Editing a nanobody against ribosomal protein uL22

The starting design was a 118-residue nanobody that sat against a largely helical face of uL22, a protein of the bacterial large ribosomal subunit. All structures and binding outcomes described here were computed, and none came from an experiment. Residues are numbered sequentially along each chain, without an antibody numbering scheme.

Target sequence: MEVQAITRYARMSPKKMREVARTIQGRKAPEAVDLLGIIPRKSARLIAKTLKSAIANAENNANLSADSLVVKTAVIENGPVLKRFKAAAKGSAAPRRKKMSHIRIVLADGNN

Starting nanobody: QVQLVETGGGLVQAGGSLRLSCATSGFISSYNIMGWYRQAPGKERELVASIFSDGMKIYADSVKGRFTISRDNAKNTISLEMNSLKPDDTAVYYCNIILRGRYGRNNWGQGTQVTVSS

Computed backbone of the complex, before any changes:
């Protein structure tokens, strides 16, 4: 039995998000929450929010205990790249890129 | 209750090395997260290095390439090898563990002073 949560349009590049997401792959869900809590990165806070949502979905909608849940999938998908221009010195515009990500967390019941 | 005892602190000249050790009363296999934090005067406690139950390691940017965290399952110890020490590394260093299980609790040692003189 699998339960998921998705956060779309997270304001963090896929590369930074993947560096953190791979640390929780295959872990028990409560232990992954603790792990994300010690990583001093905004990406860890964003992934933790999605992970906690997936746990709540499993508890509320599938009547699963958080203690039985394993992170089966922690995948970061490329979102849109926002092109922005900011005035540079002497009036020229400098291009800026803001990469976004989608976060997909899939939890599975690992105790059955 | 897990007891943590840090050793290996002291005074060292800049460029020198120290090895910190943390003896634990529990088994390494029961720990989710093991790590070292430090606190300098007037600053908040900050993460220095962590090692996870699967052996993955995380380092603060300020110590990457200079410090190495390790564990010894047979001795139930967690170590921090510190090379190329700088005066900015001066702090009290704390061993920390988080047990396995639902939302494991932090366990802290008493700390050991590291002082790096120029």
């Amino acid at each position: 039995m699998e339960v998921q949560a998705i956060t779309r349009y997270a304001r963090m590049s896929p590369k930074k998000m993947r560096e953190v997401a791979r640390t929780i792959q295959g872990r028990k869900a409560p232990e992954a929450v603790d792990l994300l809590g010690i990583i001093p990165r905004k990406s860890a806070r964003l992934i933790a929010k999605t992970l906690k949502s997936a746990i709540a979905n499993a508890e509320n909608n599938a009547n699963l205990s958080a203690d039985s849940l394993v992170v089966k999938t922690a995948v970061i998908e490329n979102g849109p790249v926002l092109k922005r221009f900011k005035a540079a010195a002497k009036g020229s515009a400098a291009p800026r890129r803001k990469k976004m990500s989608h976060i997909r967390i899939v939890l599975a019941d690992g105790n059955n | 209750q897990v007891q943590l005892v840090e050793t290996g602190g002291g005074l060292v000249q800049a460029g020198g090395s120290l090895r910190l050790s943390c003896a634990t009363s529990g088994f390494i296999s029961s720990y989710n997260i093991m790590g070292w934090y430090r606190q300098a005067p007037g600053k908040e406690r900050e993460l220095v290095a962590s090692i996870f139950s699967d052996g993955m390691k995380i380092y603060a940017d300020s110590v990457k390439g200079r410090f190495t965290i390790s564990r010894d399952n047979a001795k139930n110890t967690i170590s921090l090898e510190m090379n190329s020490l700088k005066p900015d590394d001066t702090a009290v260093y704390y061993c920390n563990i988080i047990l396995r299980g639902r939302y494991g609790r932090n366990n802290w040692g008493q700390g050991t002073q590291v002082t790096v003189s120029s």

All three binding loops reached the target. From CDR1, N32 met the target's E31, and I33 lay against its D34, L35 and I38. From CDR2, F52, M56 and I58 covered the target's T23, L35, I38 and I39, while S53 and D54 engaged its R27. CDR3 ran along the target's P30, E31, V33 and D34 and reached E59 and D67. Each round edited the baseline, meaning the best design up to that point.

Round 1 made N32→Q. The asparagine had rested against the target's E31 and hydrogen-bonded to its backbone. Grafting this edit onto the baseline loosened its predicted grip, and the variant could not be placed reliably. Glutamine offers the same amide one carbon farther out, so the position probably depended on reach as well as chemistry.

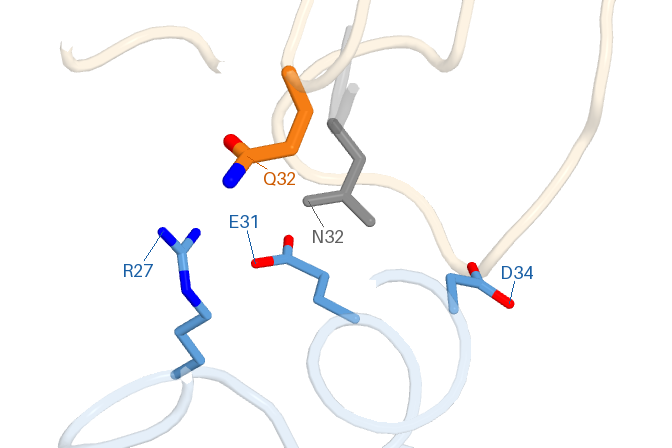
N32→Q beside the target's R27, E31 and D34, with the old side chain gray, the new one orange and target residues blue. Only one of the repeated predictions is pictured each time, with dashes for its possible hydrogen bonds; a bond that most other predictions lack is treated as absent in the text.

Round 2 combined N32→D with R102→K. N32 had contacted the target's E31, while R102 had lain against its P30 and D67 and formed a salt bridge with E59. Once these edits were made, the binder was expected to hold far more loosely than the baseline. No dependable pose emerged. Aspartate would put a negative charge beside an acidic residue, and lysine is shorter than arginine, so either may have contributed.

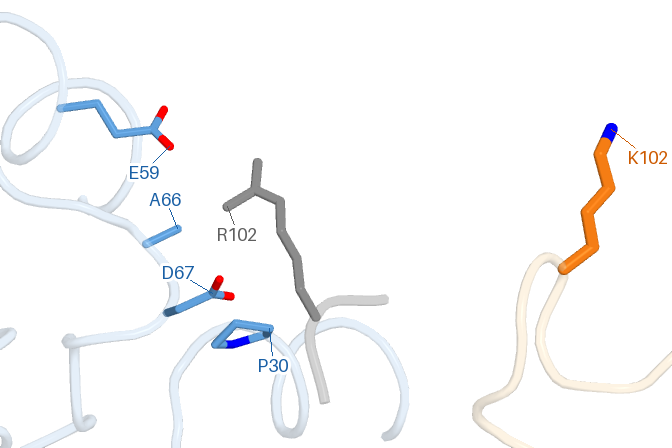
R102→K, overlaid on the earlier pose, near the target's P30, E59, A66 and D67.

Round 3 tried N32→R, again replacing the amide that bonded to the backbone of the target's E31. Predicted engagement waned sharply, and the binder's position became uncertain. A positive charge might seem a natural partner for glutamate, but together with round 1 this suggested that a longer side chain fitted poorly here, charged or not.

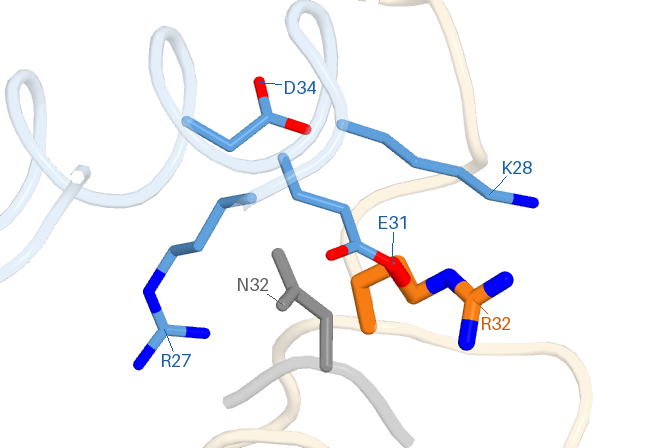
N32→R with the target's R27, K28, E31 and D34.

Round 4 made Y103→G, removing a ring that had leaned on the target's V33. The edit weakened the modelled grip and left no trustworthy pose. Glycine has no side chain to cover a nonpolar patch and makes a loop more flexible, and both effects could have mattered.

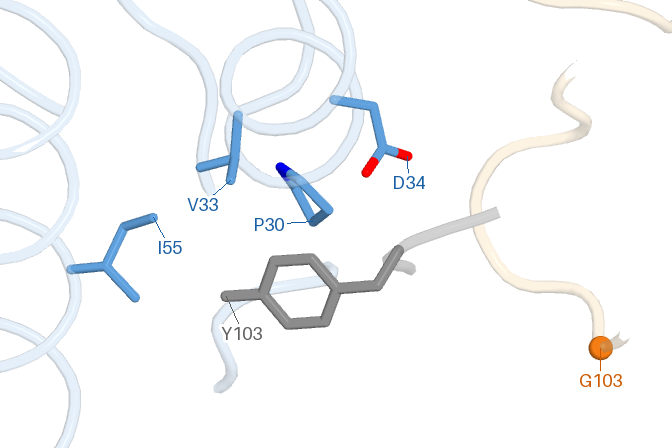
Y103→G on the earlier pose, near the target's P30, V33, D34 and I55.

Round 5 brought together F52→V, I58→R, G101→P and G104→N. F52 had covered the target's L35 and I38, and I58 its I39, while the two glycines had made backbone hydrogen bonds to its E31 and D34, respectively. With these in place, the binder was predicted to hold much less tightly, and its placement was unresolved. Proline lacks a backbone NH and arginine brings charge to a nonpolar contact, but four simultaneous edits allowed no single explanation.

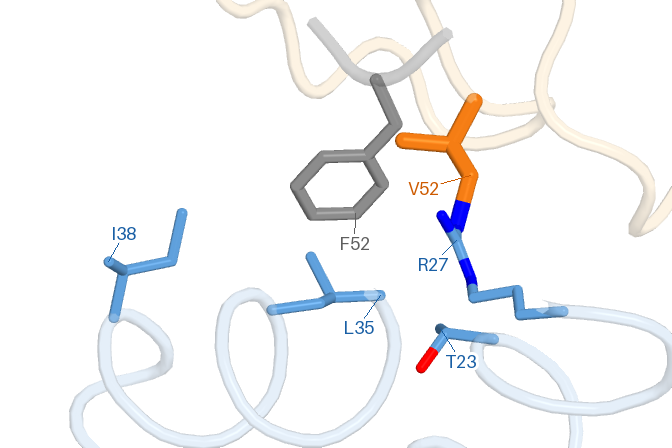
F52→V among the target's T23, R27, L35 and I38.

Round 6 tested I58→N alone, where isoleucine had met the target's I39. Computed engagement fell steeply, with no convincing arrangement of the two chains. Asparagine is similar in size but polar, so the likely cost was the loss of a hydrophobic partner for I39.

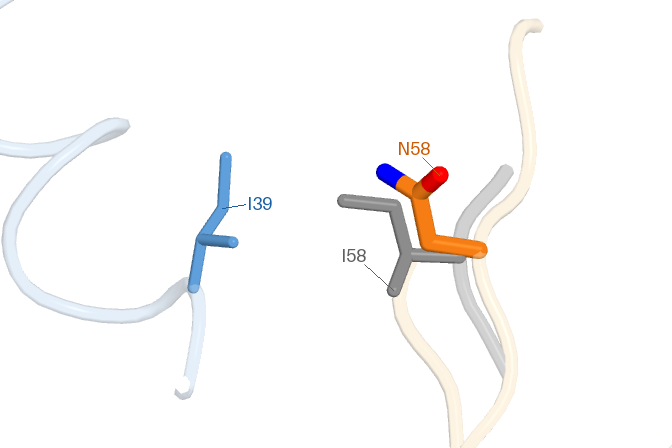
I58→N, superimposed on the earlier pose, beside the target's I39.

Round 7 paired M56→L with R100→K. The methionine had rested on the target's T23, and the arginine had lain along its E31 in a salt bridge. Adding the pair improved the predicted grip, and this variant became the baseline. L56 still met T23, whereas K100 only grazed E31. Leucine may have offered similar packing with less flexibility, though the edits were not separated. The contacts did not explain the gain, but the design evidently could do without that salt bridge.

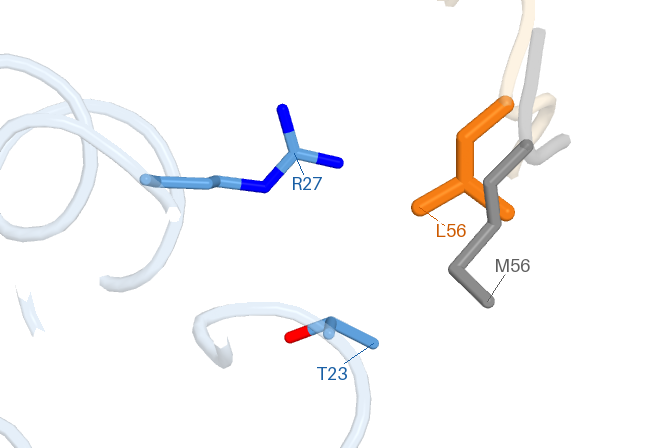
M56→L next to the target's T23 and R27.

Round 8 made N32→S, I98→Y, R102→Y and Y103→F. In the new baseline, N32 lay against the target's E31 and R102 paired with its E59. I98 brushed the target's D34 and I38, and Y103 its P30 and D34. Thus edited, the binder was expected to grip far more weakly, and no clear binding mode was found. Two added rings may have crowded CDR3, although the lost charge, amide or hydroxyl could also have counted.

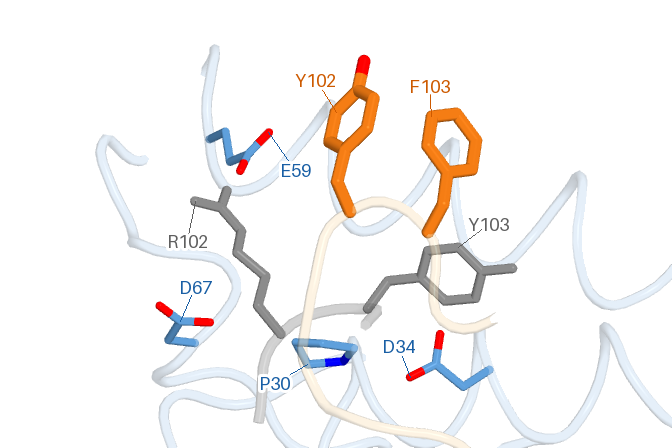
R102→Y and Y103→F on the earlier pose, with the target's P30, D34, E59 and D67.

Round 9 combined F52→L and R105→E with L56→M and K100→R, the two reversals of round 7. F52 had covered the target's L35 and I38, L56 had met its T23, K100 had grazed its E31, and R105 had no lasting contact. Predicted engagement declined, and the pose shifted. L52 kept only L35, M56 kept T23, R100 brushed the target's D67, and E105 found no steady partner. The binder's S53 gained a hydrogen bond to E31, but its N32, I33 and I58 lost their packing against E31, I38 and I39, respectively. That thinner coverage probably outweighed the new bond.

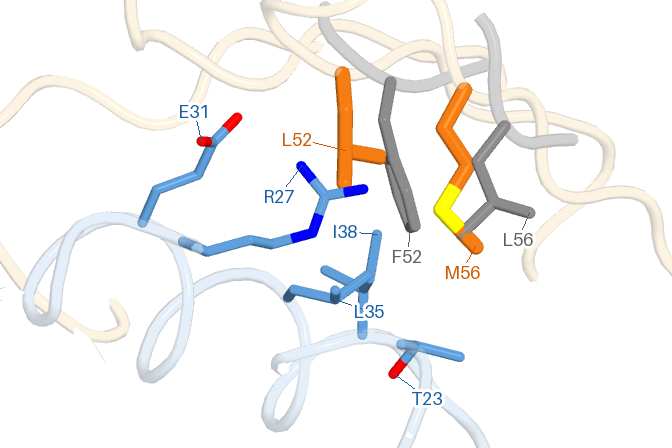
F52→L and L56→M with the target's T23, R27, E31, L35 and I38.

Round 10 tried F52→L, D54→N, G101→F and R102→T. F52 had covered the target's L35 and I38, D54 and R102 had formed salt bridges with its R27 and E59, and G101 had bonded through its backbone to E31. Grafting these on greatly loosened the modelled hold, and no pose could be trusted. Removing two charge pairs while putting a ring in place of glycine offered several plausible causes.

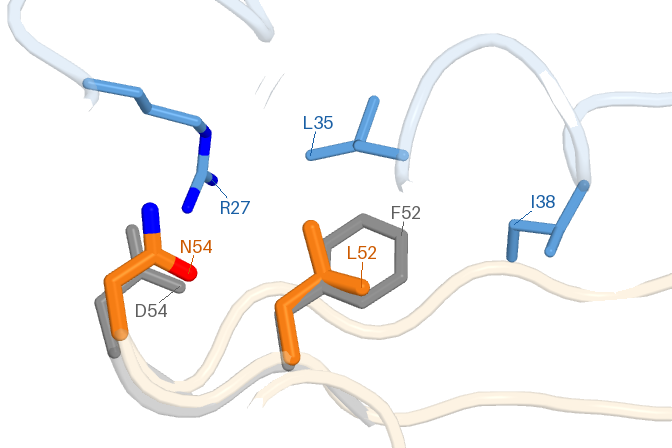
F52→L and D54→N, overlaid on the earlier pose, near the target's R27, L35 and I38.

Round 11 made F52→I alone, replacing the ring that lay over the target's L35 and I38. After this edit the binder was predicted to grip more tightly, and it was carried forward as the baseline. I52 retained L35 but no longer pressed against I38. A compact, branched side chain may simply have fitted better, since the contacts showed no obvious gain. Valine and leucine had been tried here only alongside other edits, so their own merits remained unknown.

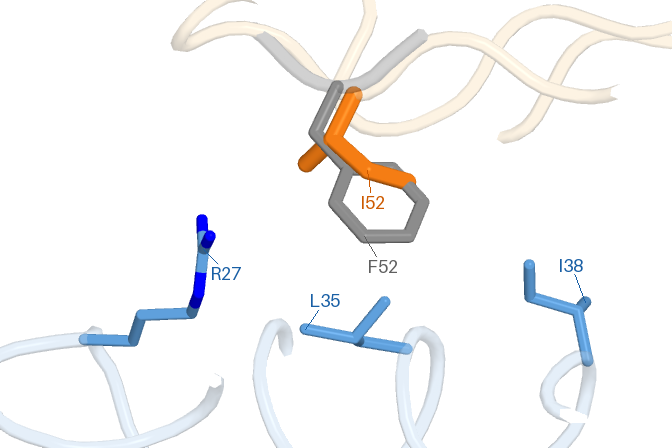
F52→I beside the target's R27, L35 and I38.

Round 12 paired N32→D with R105→Y. In this baseline N32 both touched the target's E31 and bonded to its backbone, while R105 had no steady partner. Computed engagement dropped heavily, leaving the pose undetermined. As in round 2, aspartate near the target's acidic E31 and D34 was a reasonable suspect, but again it had not been tested alone.

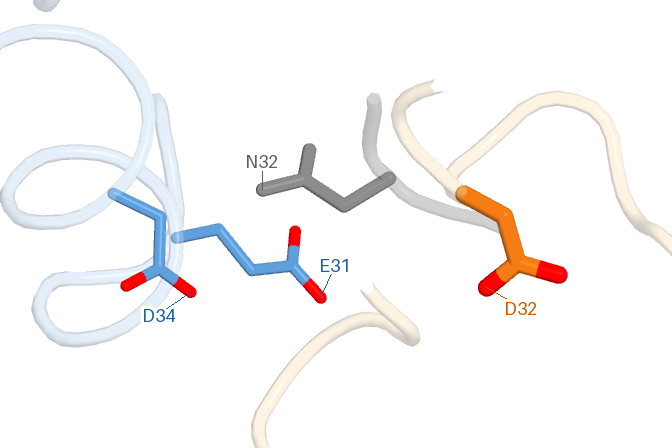
N32→D on the earlier pose, near the target's E31 and D34.

Round 13 made R102→G, G104→R, R105→E and N106→Q, all in CDR3. R102 had by now only skimmed the target's D34 and D67, G104 had made a backbone hydrogen bond to D34, and R105 and N106 had no lasting contacts. Adding this set greatly strengthened the predicted grip, and all four edits entered the baseline.

G102 lay lightly against the target's P30, E31 and D34, R104 preserved the backbone bond, E105 remained without a steady partner, and Q106 brushed the target's I38. The binder's Y103 gained its own backbone bond to D34, while N32 lost its bond to E31 and K100 eased away from that residue. Moving the glycine may have let the loop settle more closely along the helix, though no one edit could take the credit.

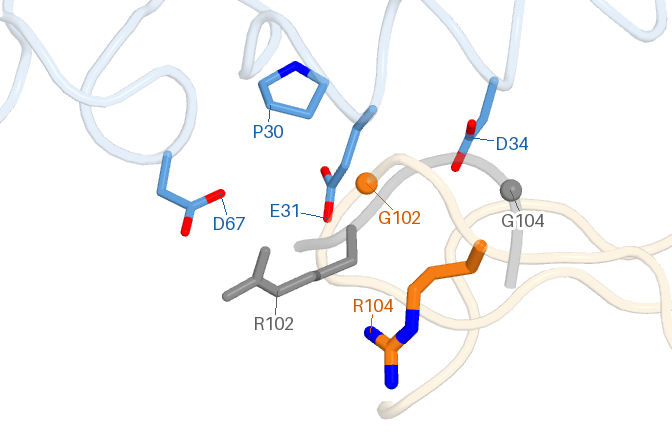
R102→G and G104→R with the target's P30, E31, D34 and D67.

Round 14 combined S50→N, I52→W, D54→N and R104→Y. S50 had just reached the target's I38, I52 had rested on its L35, D54 had paired with its R27, and R104 had bonded through the backbone to D34. With these made, the binder was expected to hold far less firmly, and it could not be positioned with any certainty. Added bulk near L35 and I38 and the missing salt bridge were both possible causes.

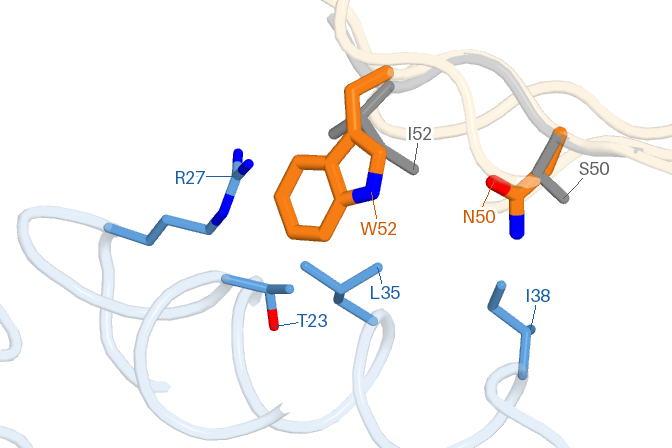
I52→W and S50→N, superimposed on the earlier pose, near the target's T23, R27, L35 and I38.

Round 15 isolated S50→N, at the serine that had lightly touched the target's I38. Predicted engagement waned severely, with no reliable pose. This edit alone was therefore enough to produce a large loss like that of round 14. The light contact may have marked a tight space with little room for a larger polar group.

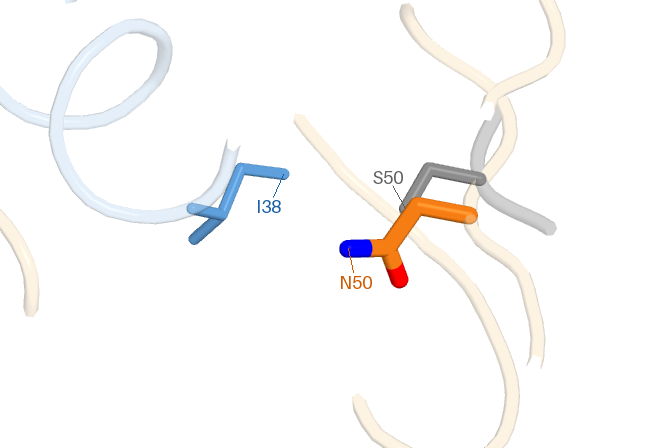
S50→N beside the target's I38.

Round 16 made G102→L, where glycine had skimmed the target's P30, E31 and D34. Grafting it in loosened the computed grip considerably. L102 settled against the target's D67, and the binder's R104 gained packing and a salt bridge with D34. However, G101 lost its backbone bond to E31, and Y103 came away from P30 and V33. Leucine apparently rearranged the loop, and the new contacts did not seem to repay those it displaced.

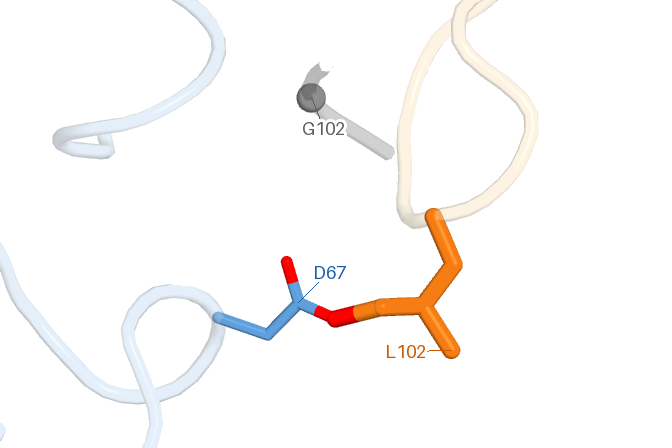
G102→L near the target's D67, with the old binder laid onto the new pose.

Round 17 paired N32→L with S50→T. N32 had lain against the target's E31, and S50 had grazed its I38. Once both were made, the predicted hold was much weaker and the pose uncertain. Leucine would set a nonpolar group against an acidic residue, and threonine would add a methyl where space seemed scarce, but their effects could not be separated.

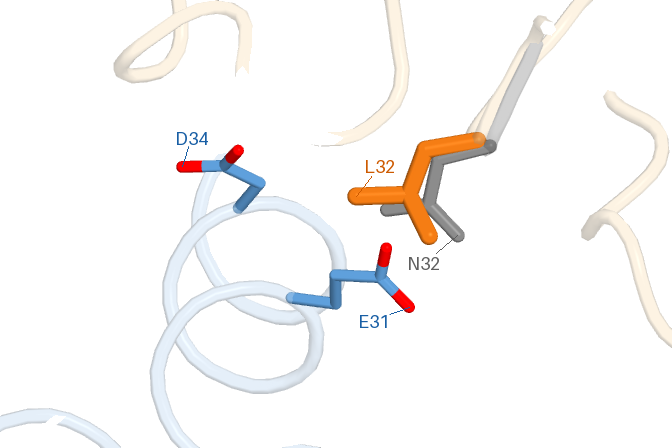
N32→L on the earlier pose, beside the target's E31 and D34.

Round 18 tried D54→S, K100→S, Y103→F and R104→V. D54 had paired with the target's R27, and K100 had grazed its E31. Y103 had covered its P30 and V33 and, like R104, made a backbone bond to D34. Modelled engagement fell a long way, and no credible pose remained. The set removed three charges, and valine's branching might also have disturbed the loop backbone.

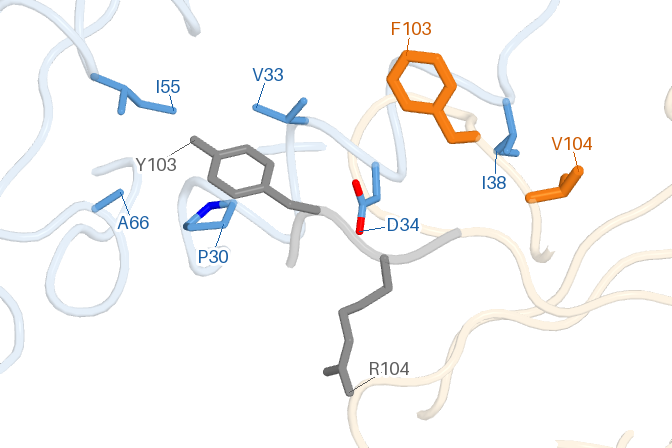
Y103→F and R104→V, overlaid on the earlier pose, with the target's P30, V33, D34, I38, I55 and A66.

Round 19 made I52→Q, D54→E, I58→M and K100→Y. The isoleucines had met the target's L35 and I39, D54 had paired with its R27, and K100 had brushed its E31. Adding these edits sharply weakened the predicted grip, and the chains found no dependable arrangement. Polar glutamine against L35 was one plausible cause, as were a longer acid at position 54 and a bulky ring at 100.

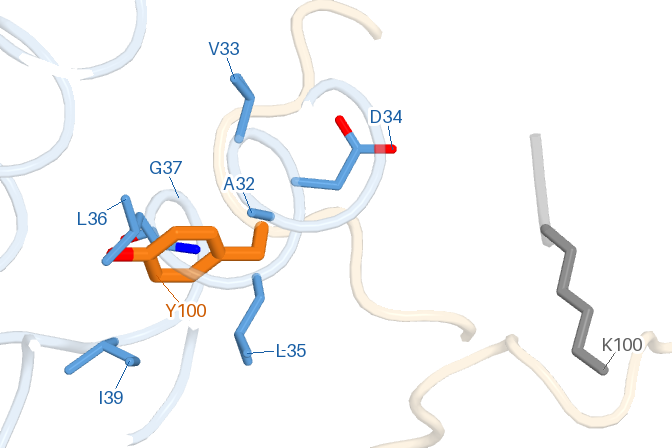
K100→Y on the earlier pose, near the target's V33, D34, L35 and I39.

The best design overall came from round 13 and carried F52→I, M56→L, R100→K, R102→G, G104→R, R105→E and N106→Q. It was predicted to bind far better than the starting nanobody, and its interface was modelled with confidence.

Final nanobody: QVQLVETGGGLVQAGGSLRLSCATSGFISSYNIMGWYRQAPGKERELVASIISDGLKIYADSVKGRFTISRDNAKNTISLEMNSLKPDDTAVYYCNIILKGGYREQNWGQGTQVTVSS

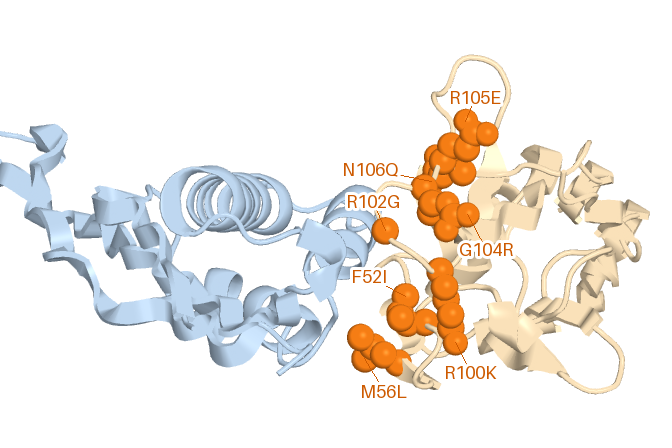
The whole final complex, with the target pale blue, the binder pale orange and side chains that differ from the start as orange spheres.

The predictions favored a binder that covered the target's nonpolar patch with medium-sized aliphatic side chains: I33 against L35 and I38, I52 against L35, L56 against T23 and I58 against I39. Around that patch, the binder's D54 paired with the target's R27, although its importance was never tested alone. The framework also took part, with L47 on the target's P40 and D61 paired with its R41, despite the like charge of the binder's K64 nearby.

Along the target's acidic helix, the predictions favored backbone hydrogen bonds, from the binder's G101 to E31 and from its Y103 and R104 to D34. They also favored I98 against D34, the Y103 ring over P30 and V33, asparagine at binder position 32, a small serine at 50 and glycine at 102 in the final loop. They argued against longer side chains at 32, asparagine at 50 or 58, removing the ring at 103, and gaining a salt bridge at the expense of the loop's close fit.